Biochemist: The target is Topoisomerase I damage affected protein 2, from Pneumocystis.

Target sequence: MTNSNCPISCESLRELCNSRLSSVLADTSYKECQAQLWNTEIIHSLLEGLKALAPRYKWILTSSIIETSSNISLGIHSAQGAYWNCEKDGMLTHEWSNQYLRVVLSLSWIQL

Starting binder: MDQLSIKIKEKPKSDEEFAKAYEEFQKLLQEAIEIAKRYELATFEVEIDNPRGAMTLVMIDDS

Backbone model:
């Protein structure tokens, strides 16, 4: 484990993200008054999973929930394309959506 | 002392302003990574709200 610093496989990280997002959100419609509470729940759930799977890392997490009932601007797509390569900077960008909302997670890690 | 909390209460009024706030949020992420490397114990949270979305960044100590 010398050149790639991904704490576990990228597939395992994405499976964890999908599982925890589905657990918190499922088919929920977007509700402005709930969005930050959902972010808090998502981040806490992810941290519990990450502590179990990759205990020797510090994690910096972002979660962005975006209503998709109207189309989201093209600027968001442009900004996300550069950060999904988990082999480079200890960062993974993950997208998830249901019919009503889209979530963009960013997971960054610092090796001890 | 061991915790730093930053909350941004301004609300973007349009999808275009939200996209710009998202780009600024990504810059804050890069700064948070640099801070985490310089300080041993720092916990901070940044929140941005609007009618169409919410963004949260949290830095977590390894304990």
């Amino acid at each position: 484990m010398t050149n790639s610093n991904c704490p576990i496989s990228c597939e395992s990280l994405r499976e964890l993200c999908n599982s925890r997002l589905s657990s918190v959100l499922a088919d929920t419609s977007y509700k402005e008054c709930q969005a930050q509470l959902w972010n808090t729940e998502i981040i806490h759930s992810l941290l519990e999973g990450l502590k179990a799977l990759a205990p020797r890392y510090k994690w910096i997490l972002t979660s962005s929930i975006i209503e998709t009932s109207s189309n989201i601007s093209l600027g968001i797509h442009s900004a996300q394309g550069a950060y999904w390569n988990c082999e480079k900077d200890g960062m993974l960008t993950h997208e998830w959506s249901n019919q009503y909302l889209r979530v963009v997670l960013s997971l960054s890690w610092i090796q001890l | 002392m061991d915790q730093l909390s930053i909350k941004i209460k301004e609300k973007p009024k349009s999808d275009e302003e939200f996209a710009k706030a998202y780009e600024e949020f990504q810059k804050l992420l890069q700064e948070a990574i640099e801070i985490a490397k310089r300080y041993e114990l720092a916990t901070f949270e940044v929140e941005i709200d609007n009618p169409r979305g919410a963004m949260t960044l949290v830095m977590i100590d390894d304990s």

Structural biologist: Every structure and every verdict on binding here is computed, not measured.

Biochemist: What do M59I and I60L do to the binder?

Structural biologist: The modelled interaction gets weaker. In the starting binder's third strand, M59 rests on target I60, and binder I60 on target L47. Both replacements stay hydrophobic but branch differently. The variant cannot be placed reliably, so any misfit is conjecture.

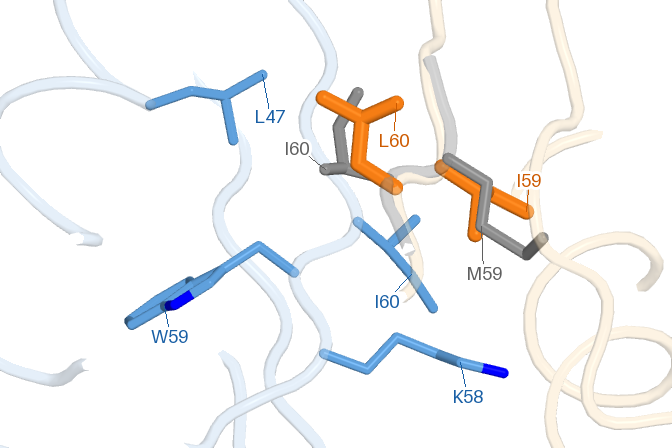
Binder mutations M59I and I60L near target L47, K58, W59 and I60, with old side chains gray, new ones orange and target residues blue. Dashes in these pictures mark polar contacts in a single prediction; the text follows the consensus of the predictions, so the two can differ.

Biochemist: What about I33H with R52I?

Structural biologist: They weaken the modelled interaction, so the start remains the running best. Binder I33, in the first helix, touches target I60, which histidine may be too polar to suit. Loop residue R52 hydrogen-bonds to target E67 backbone to backbone. No dependable pose shows what replaces these contacts.

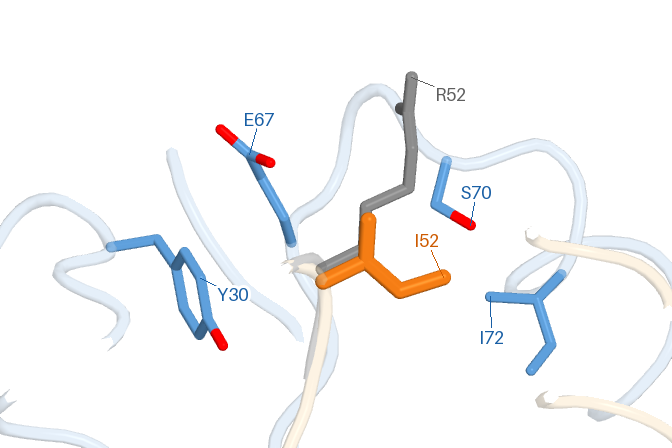
R52I near target Y30, E67, S70 and I72.

Biochemist: And F18L with S63T?

Structural biologist: The modelled interaction is weaker. Binder F18 only grazes target I66, and the terminal S63 only brushes target K51. Such faint contacts, and the variant's uncertain placement, leave the loss unexplained.

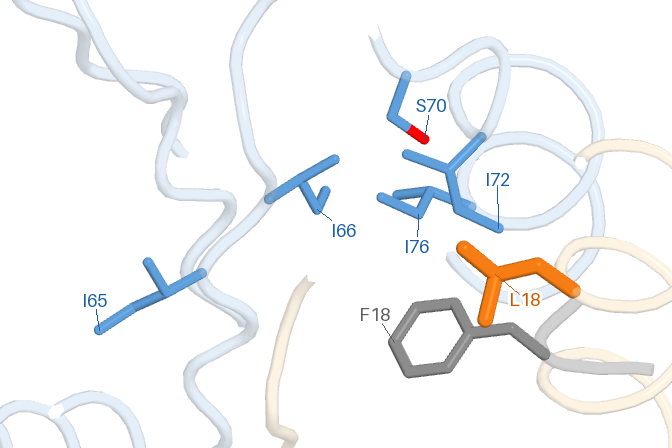
F18L near target I66, S70, I72 and I76.

Biochemist: How do D49N and A54L fare?

Structural biologist: They give a weaker modelled interaction. Binder D49 hydrogen-bonds to target Q36, while A54 nestles against target A35 and Q36 and pairs its backbone with I65. Leucine might crowd that spot, though the new pose is too doubtful to tell.

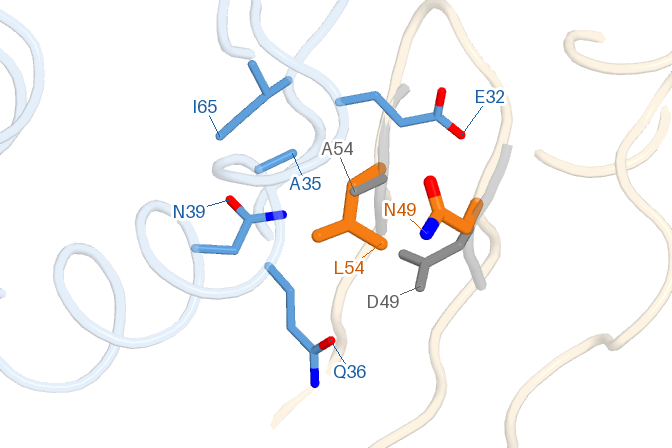
D49N and A54L near target A35, Q36, N39 and I65.

Biochemist: Suppose we combine E47L, R52P and L57Y.

Structural biologist: The modelled interaction weakens. Originally binder E47 lies against target Q36, and L57 against target T62. Proline lacks an amide hydrogen and could disturb position 52's backbone pairing with target E67, but there is no trustworthy pose to check.

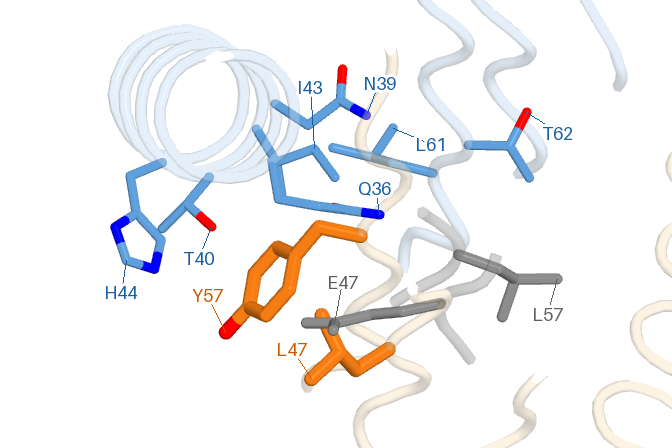
E47L and L57Y, laid onto the earlier design's pose, near target Q36, I43, L61 and T62.

Biochemist: And E47L with P51E and S63A?

Structural biologist: That set also weakens the modelled interaction, with no clear placement. Binder P51 sits against target E32, so glutamate there could bring like charges together. The two accompanying mutations could equally be responsible.

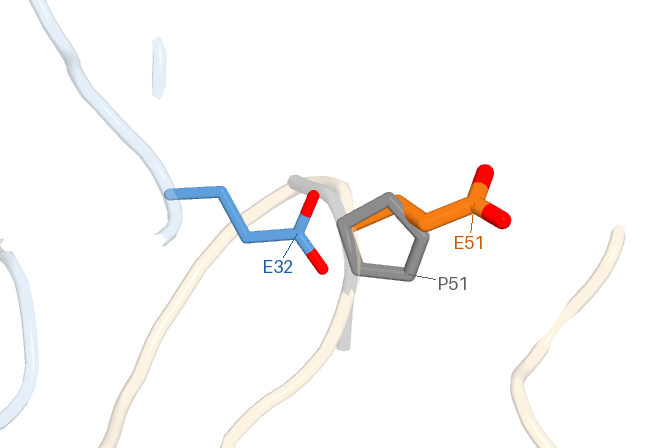
P51E beside target E32.

Biochemist: What comes of P51N, T56D and I60Y?

Structural biologist: A weaker modelled interaction. Besides the binder's P51 and I60 contacts, this alters T56, which hydrogen-bonds to target Q36 and N39 and touches I43. Aspartate would put a charge beside that hydrophobic residue, a plausible cost that the uncertain pose cannot confirm.

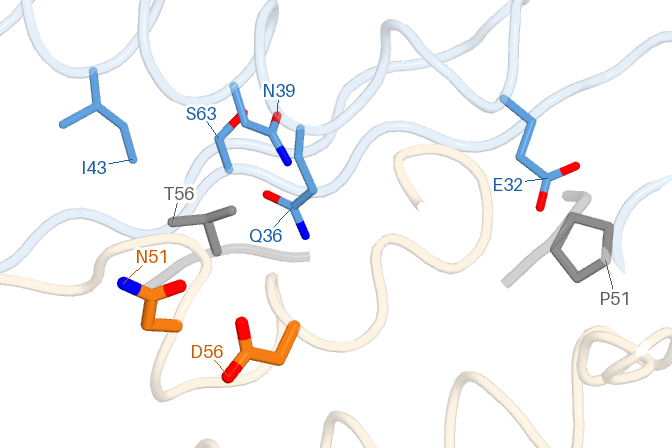
P51N and T56D, laid onto the earlier design's pose, near target E32, Q36, N39 and I43.

Biochemist: How about D15E, E40F and R52I?

Structural biologist: The modelled interaction gets weaker, and the start stays the running best. Binder D15 only skims target S70 and N71, while E40 and R52 make backbone hydrogen bonds to target K58 and E67 respectively. The variant has no reliable pose, and R52I again has company, so the cause is unclear.

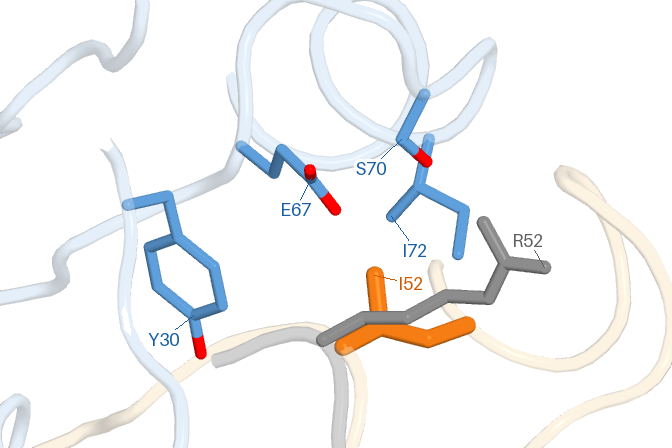
R52I beside target Y30, E67, S70 and I72.

Biochemist: What happens with P12V, D49T and N50H?

Structural biologist: The modelled interaction gets much stronger, making this the running best. Binder N50 hardly reached target Y30 and E32, whereas H50 lays its ring against the hydrophobic target I72. T49 gives up the hydrogen bond to target Q36, and position 12 makes no lasting contact either way. Binder A36 gains a backbone hydrogen bond to target K58, though A54 and M55 lose contacts with Q36. Covering I72 may help, but no mutation is tested alone.

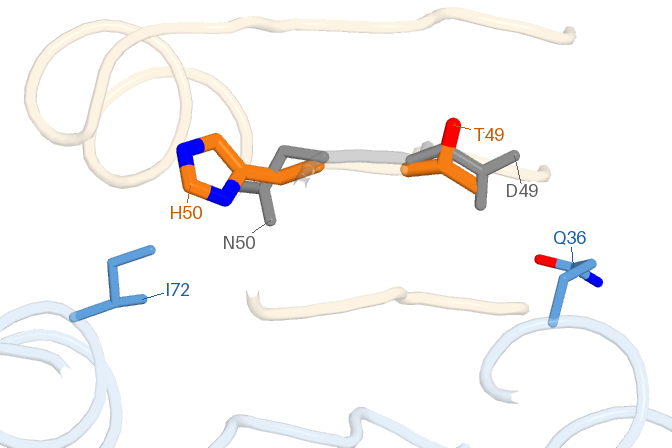
D49T and N50H with target Q36 and I72.

Biochemist: On that background, what do Y22V and M55S do?

Structural biologist: They make the modelled interaction much weaker. Binder Y22 touches target I76, while the smaller valine meets L74. S55 keeps methionine's contact with target S64 and adds a hydrogen bond, but binder F25 and L29 both leave target T62. Losing two bulky side chains may let the first helix shift.

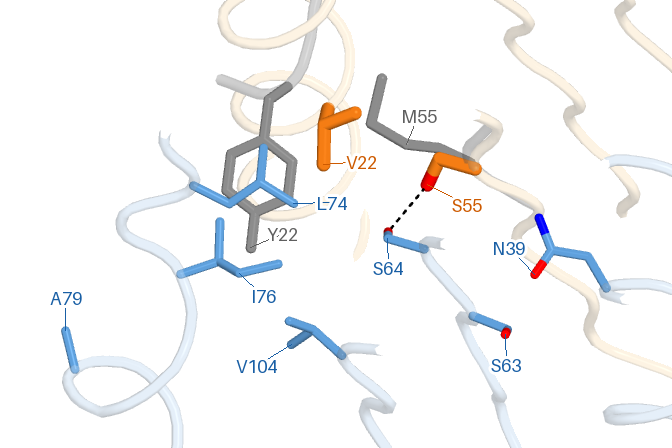
Y22V and M55S near target S64, L74 and I76.

Biochemist: And the conservative pair R52K and V58I?

Structural biologist: The modelled interaction is about the same, so neither is kept. Binder K52 retains the backbone pairing with target E67 and adds a salt bridge to it. I58 still touches target I43 and also reaches H44. These additions bring no evident gain.

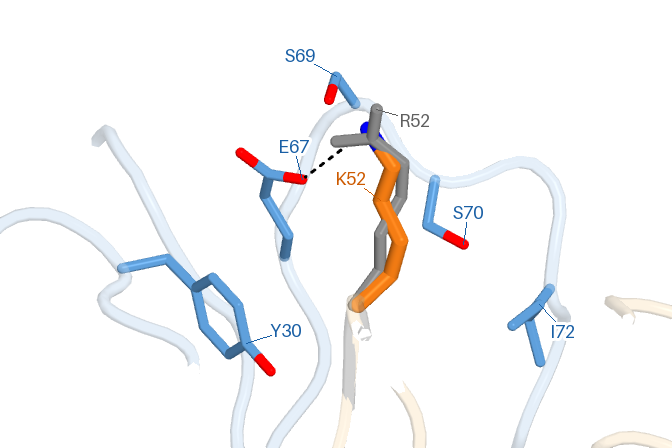
R52K near target E67, S69 and S70.

Biochemist: What about Y39R with M59L?

Structural biologist: They leave the modelled interaction essentially unchanged, and the running best stands. Binder L59 touches target K58 as well as I60. However, binder positions 36 and 39 lose their backbone hydrogen bonds to K58, with R39 bonding to the backbone of target Q111 instead. Gains and losses may cancel.

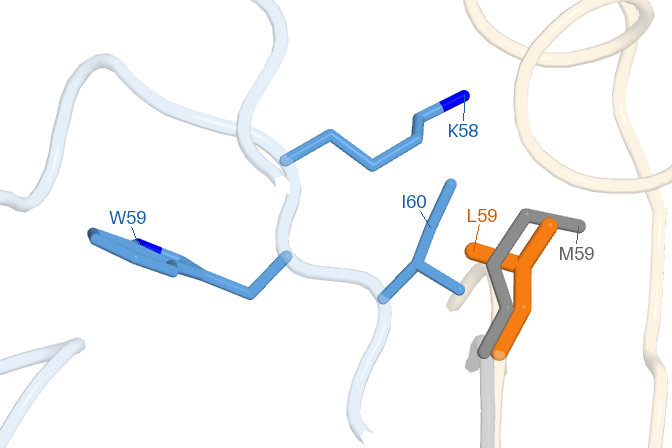
M59L beside target K58, W59 and I60.

Biochemist: How do R52N, A54I and L57F turn out?

Structural biologist: The modelled interaction weakens sharply. Binder N52 adds a hydrogen bond to target E67, and F57 keeps leucine's partners, target I60 and T62. I54 touches more of the target than alanine but loses the backbone hydrogen bond to N39. Binder F25 also leaves target T62, and A36 loses its bond to K58. Extra bulk on the strand may displace the helix.

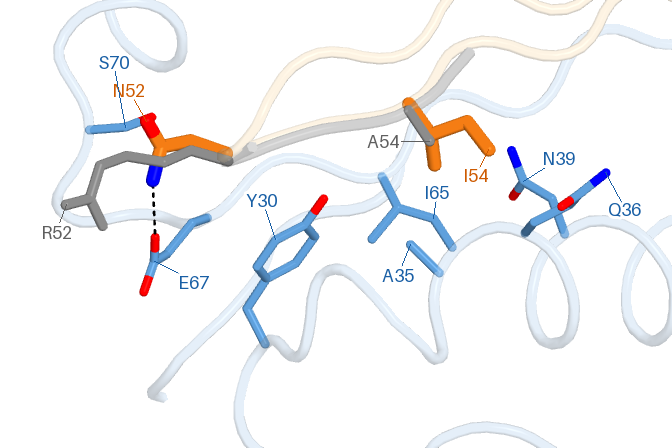
R52N and A54I near target A35, N39, I65 and E67.

Biochemist: What about two serines, E47S and L57S?

Structural biologist: Here the modelled interaction is far weaker. Binder S47 hydrogen-bonds to target Q36 and S57 to T62, but position 57 no longer covers target I60. Binder L29 leaves T62, and A36 and Y39 both lose their bonds to target K58. The new polar contacts seem a poor exchange for leucine's hydrophobic surface.

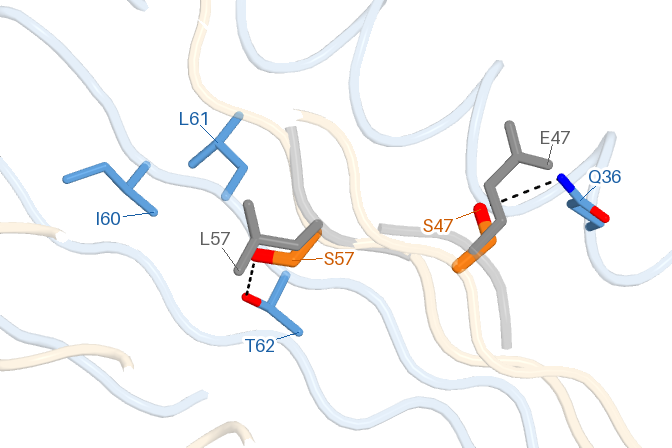
E47S and L57S near target Q36, I60 and T62.

Biochemist: And F18W together with M59L?

Structural biologist: The modelled interaction gets stronger, and this becomes the running best. Binder W18 keeps phenylalanine's contact with target I72 and hydrogen-bonds to the backbone of S73, as an indole NH can and a phenyl ring cannot. L59 again adds contact with target K58, while binder Y22 gains target G75 and M55 loses S64. Tryptophan is an appealing explanation, but M59L may contribute, since Y39R could have masked it earlier.

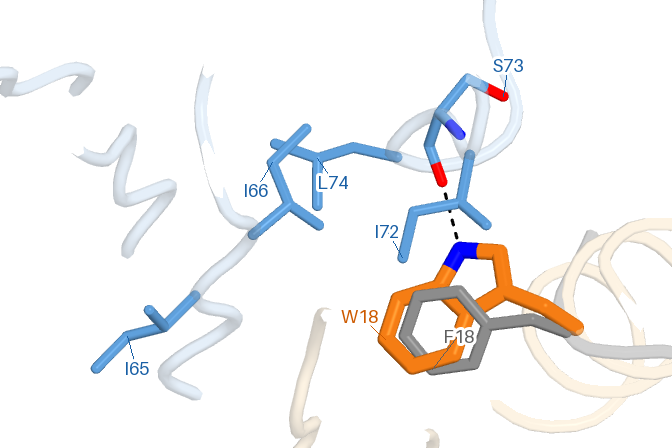
F18W near target I72, S73 and L74.

Biochemist: From there, what do F25Y, K37E and E47Q do?

Structural biologist: They weaken the modelled interaction and are dropped. Binder Y25 still meets target T62, E37 still meets I110, and Q47 adds a hydrogen bond to Q36. Binder L29 loses target T62, perhaps nudged by the new hydroxyl nearby, but the contacts explain little.

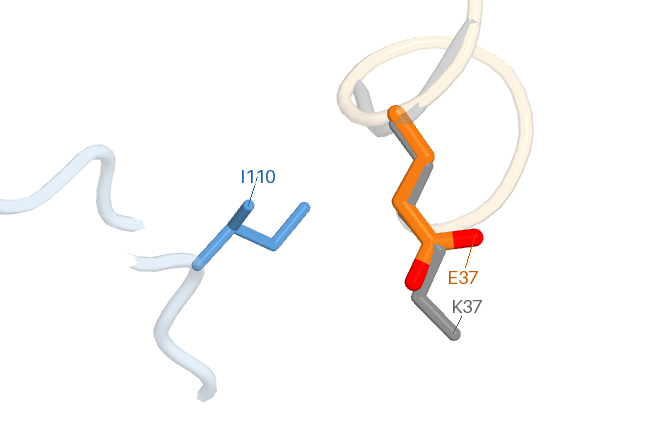
K37E beside target I110.

Biochemist: What if Y22G joins R52K and V58I?

Structural biologist: The modelled interaction holds about level, so the running best stays. Glycine loses binder Y22's contacts with target L74 and G75, including a hydrogen bond. K52 again forms a salt bridge with target E67, and I58 stays on I43. That pair was neutral before, so Y22 looks dispensable here. This casts suspicion on M55S in the earlier Y22V variant, although the background differs.

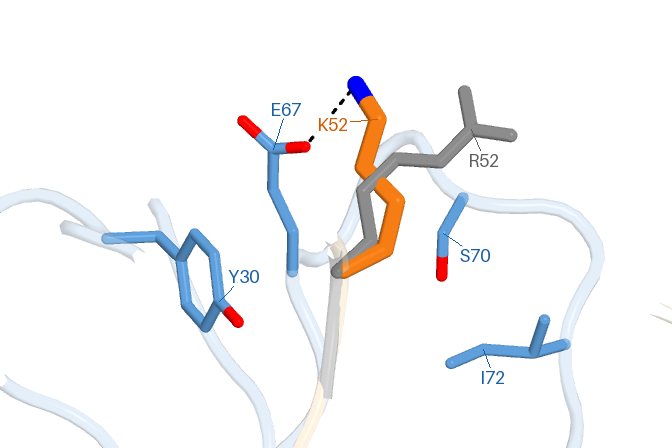
R52K near target E67, S70 and I72.

Biochemist: What is the result of D15M, L29Y and A32Q?

Structural biologist: A much weaker modelled interaction. Binder position 15 moves from target I72 to N71, and Q32 finds no steady partner. L29 touches target T62 and M91, whereas tyrosine leaves M91 and spreads over I60, T62, S106 and S108, hydrogen-bonding to the last. Meanwhile binder L57 loses target I60, and T56 loses its hydrogen bond to N39. The larger ring may pry the neighbouring strand out of position.

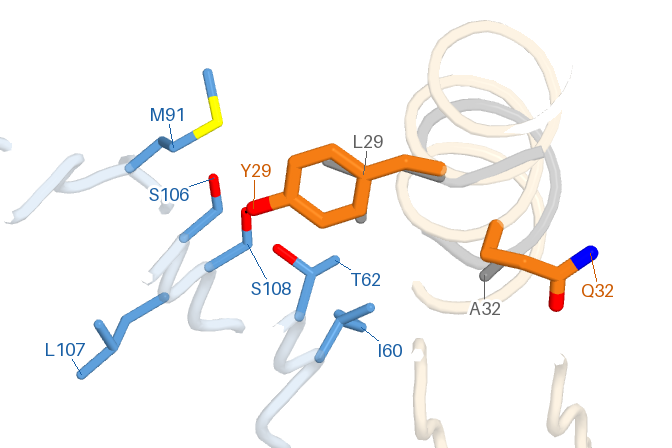
L29Y and A32Q near target I60, T62, M91 and S108.

Biochemist: Which design is best overall?

Structural biologist: The one carrying P12V, F18W, D49T, N50H and M59L. Its predicted interface is confident, and its modelled interaction is much stronger than the start's.

Final binder: MDQLSIKIKEKVKSDEEWAKAYEEFQKLLQEAIEIAKRYELATFEVEITHPRGAMTLVLIDDS

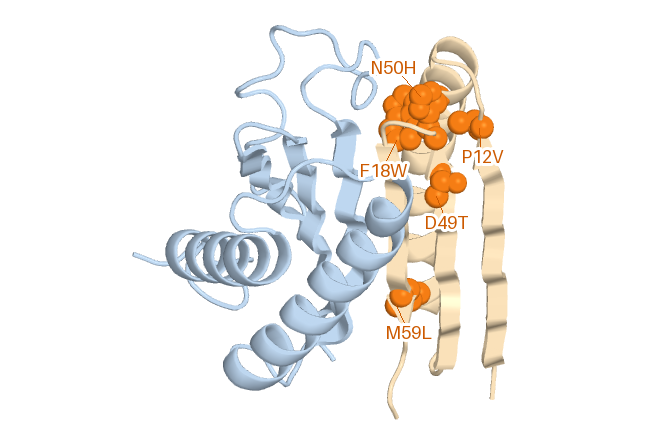
The whole final complex, with the target pale blue, the binder pale orange and side chains that differ from the start as orange spheres.

Biochemist: So what does this target want from a binder?

Structural biologist: The predictions favor a strand paired along the target's own, with binder R52, A54, T56 and V58 bonding backbone to backbone with target E67, I65, S63 and L61. They favor a small residue at binder position 54, threonine at 56 for target Q36 and N39, and an aliphatic side chain at 58 for I43. Binder F25, L29, L57 and L59 provide hydrophobic cover around target T62 and I60.

At one end, the favored design sets the rings of binder W18 and H50 against target I72, with W18 also bonding to the S73 backbone. At the other, binder A36 and Y39 make backbone hydrogen bonds to target K58, while the acidic D61 and D62 pair with target K58 and K51.

Binder position 22 appears able to lose its side chain, and 52 and 58 tolerate conservative swaps. The predictions lean against extra bulk at 29, 54 or 57, and against serine at 55 or 57, though all those mutations came in combinations. Extra hydrogen bonds repeatedly accompany a weaker modelled interaction when existing packing is lost, so preserving that packing appears to come first.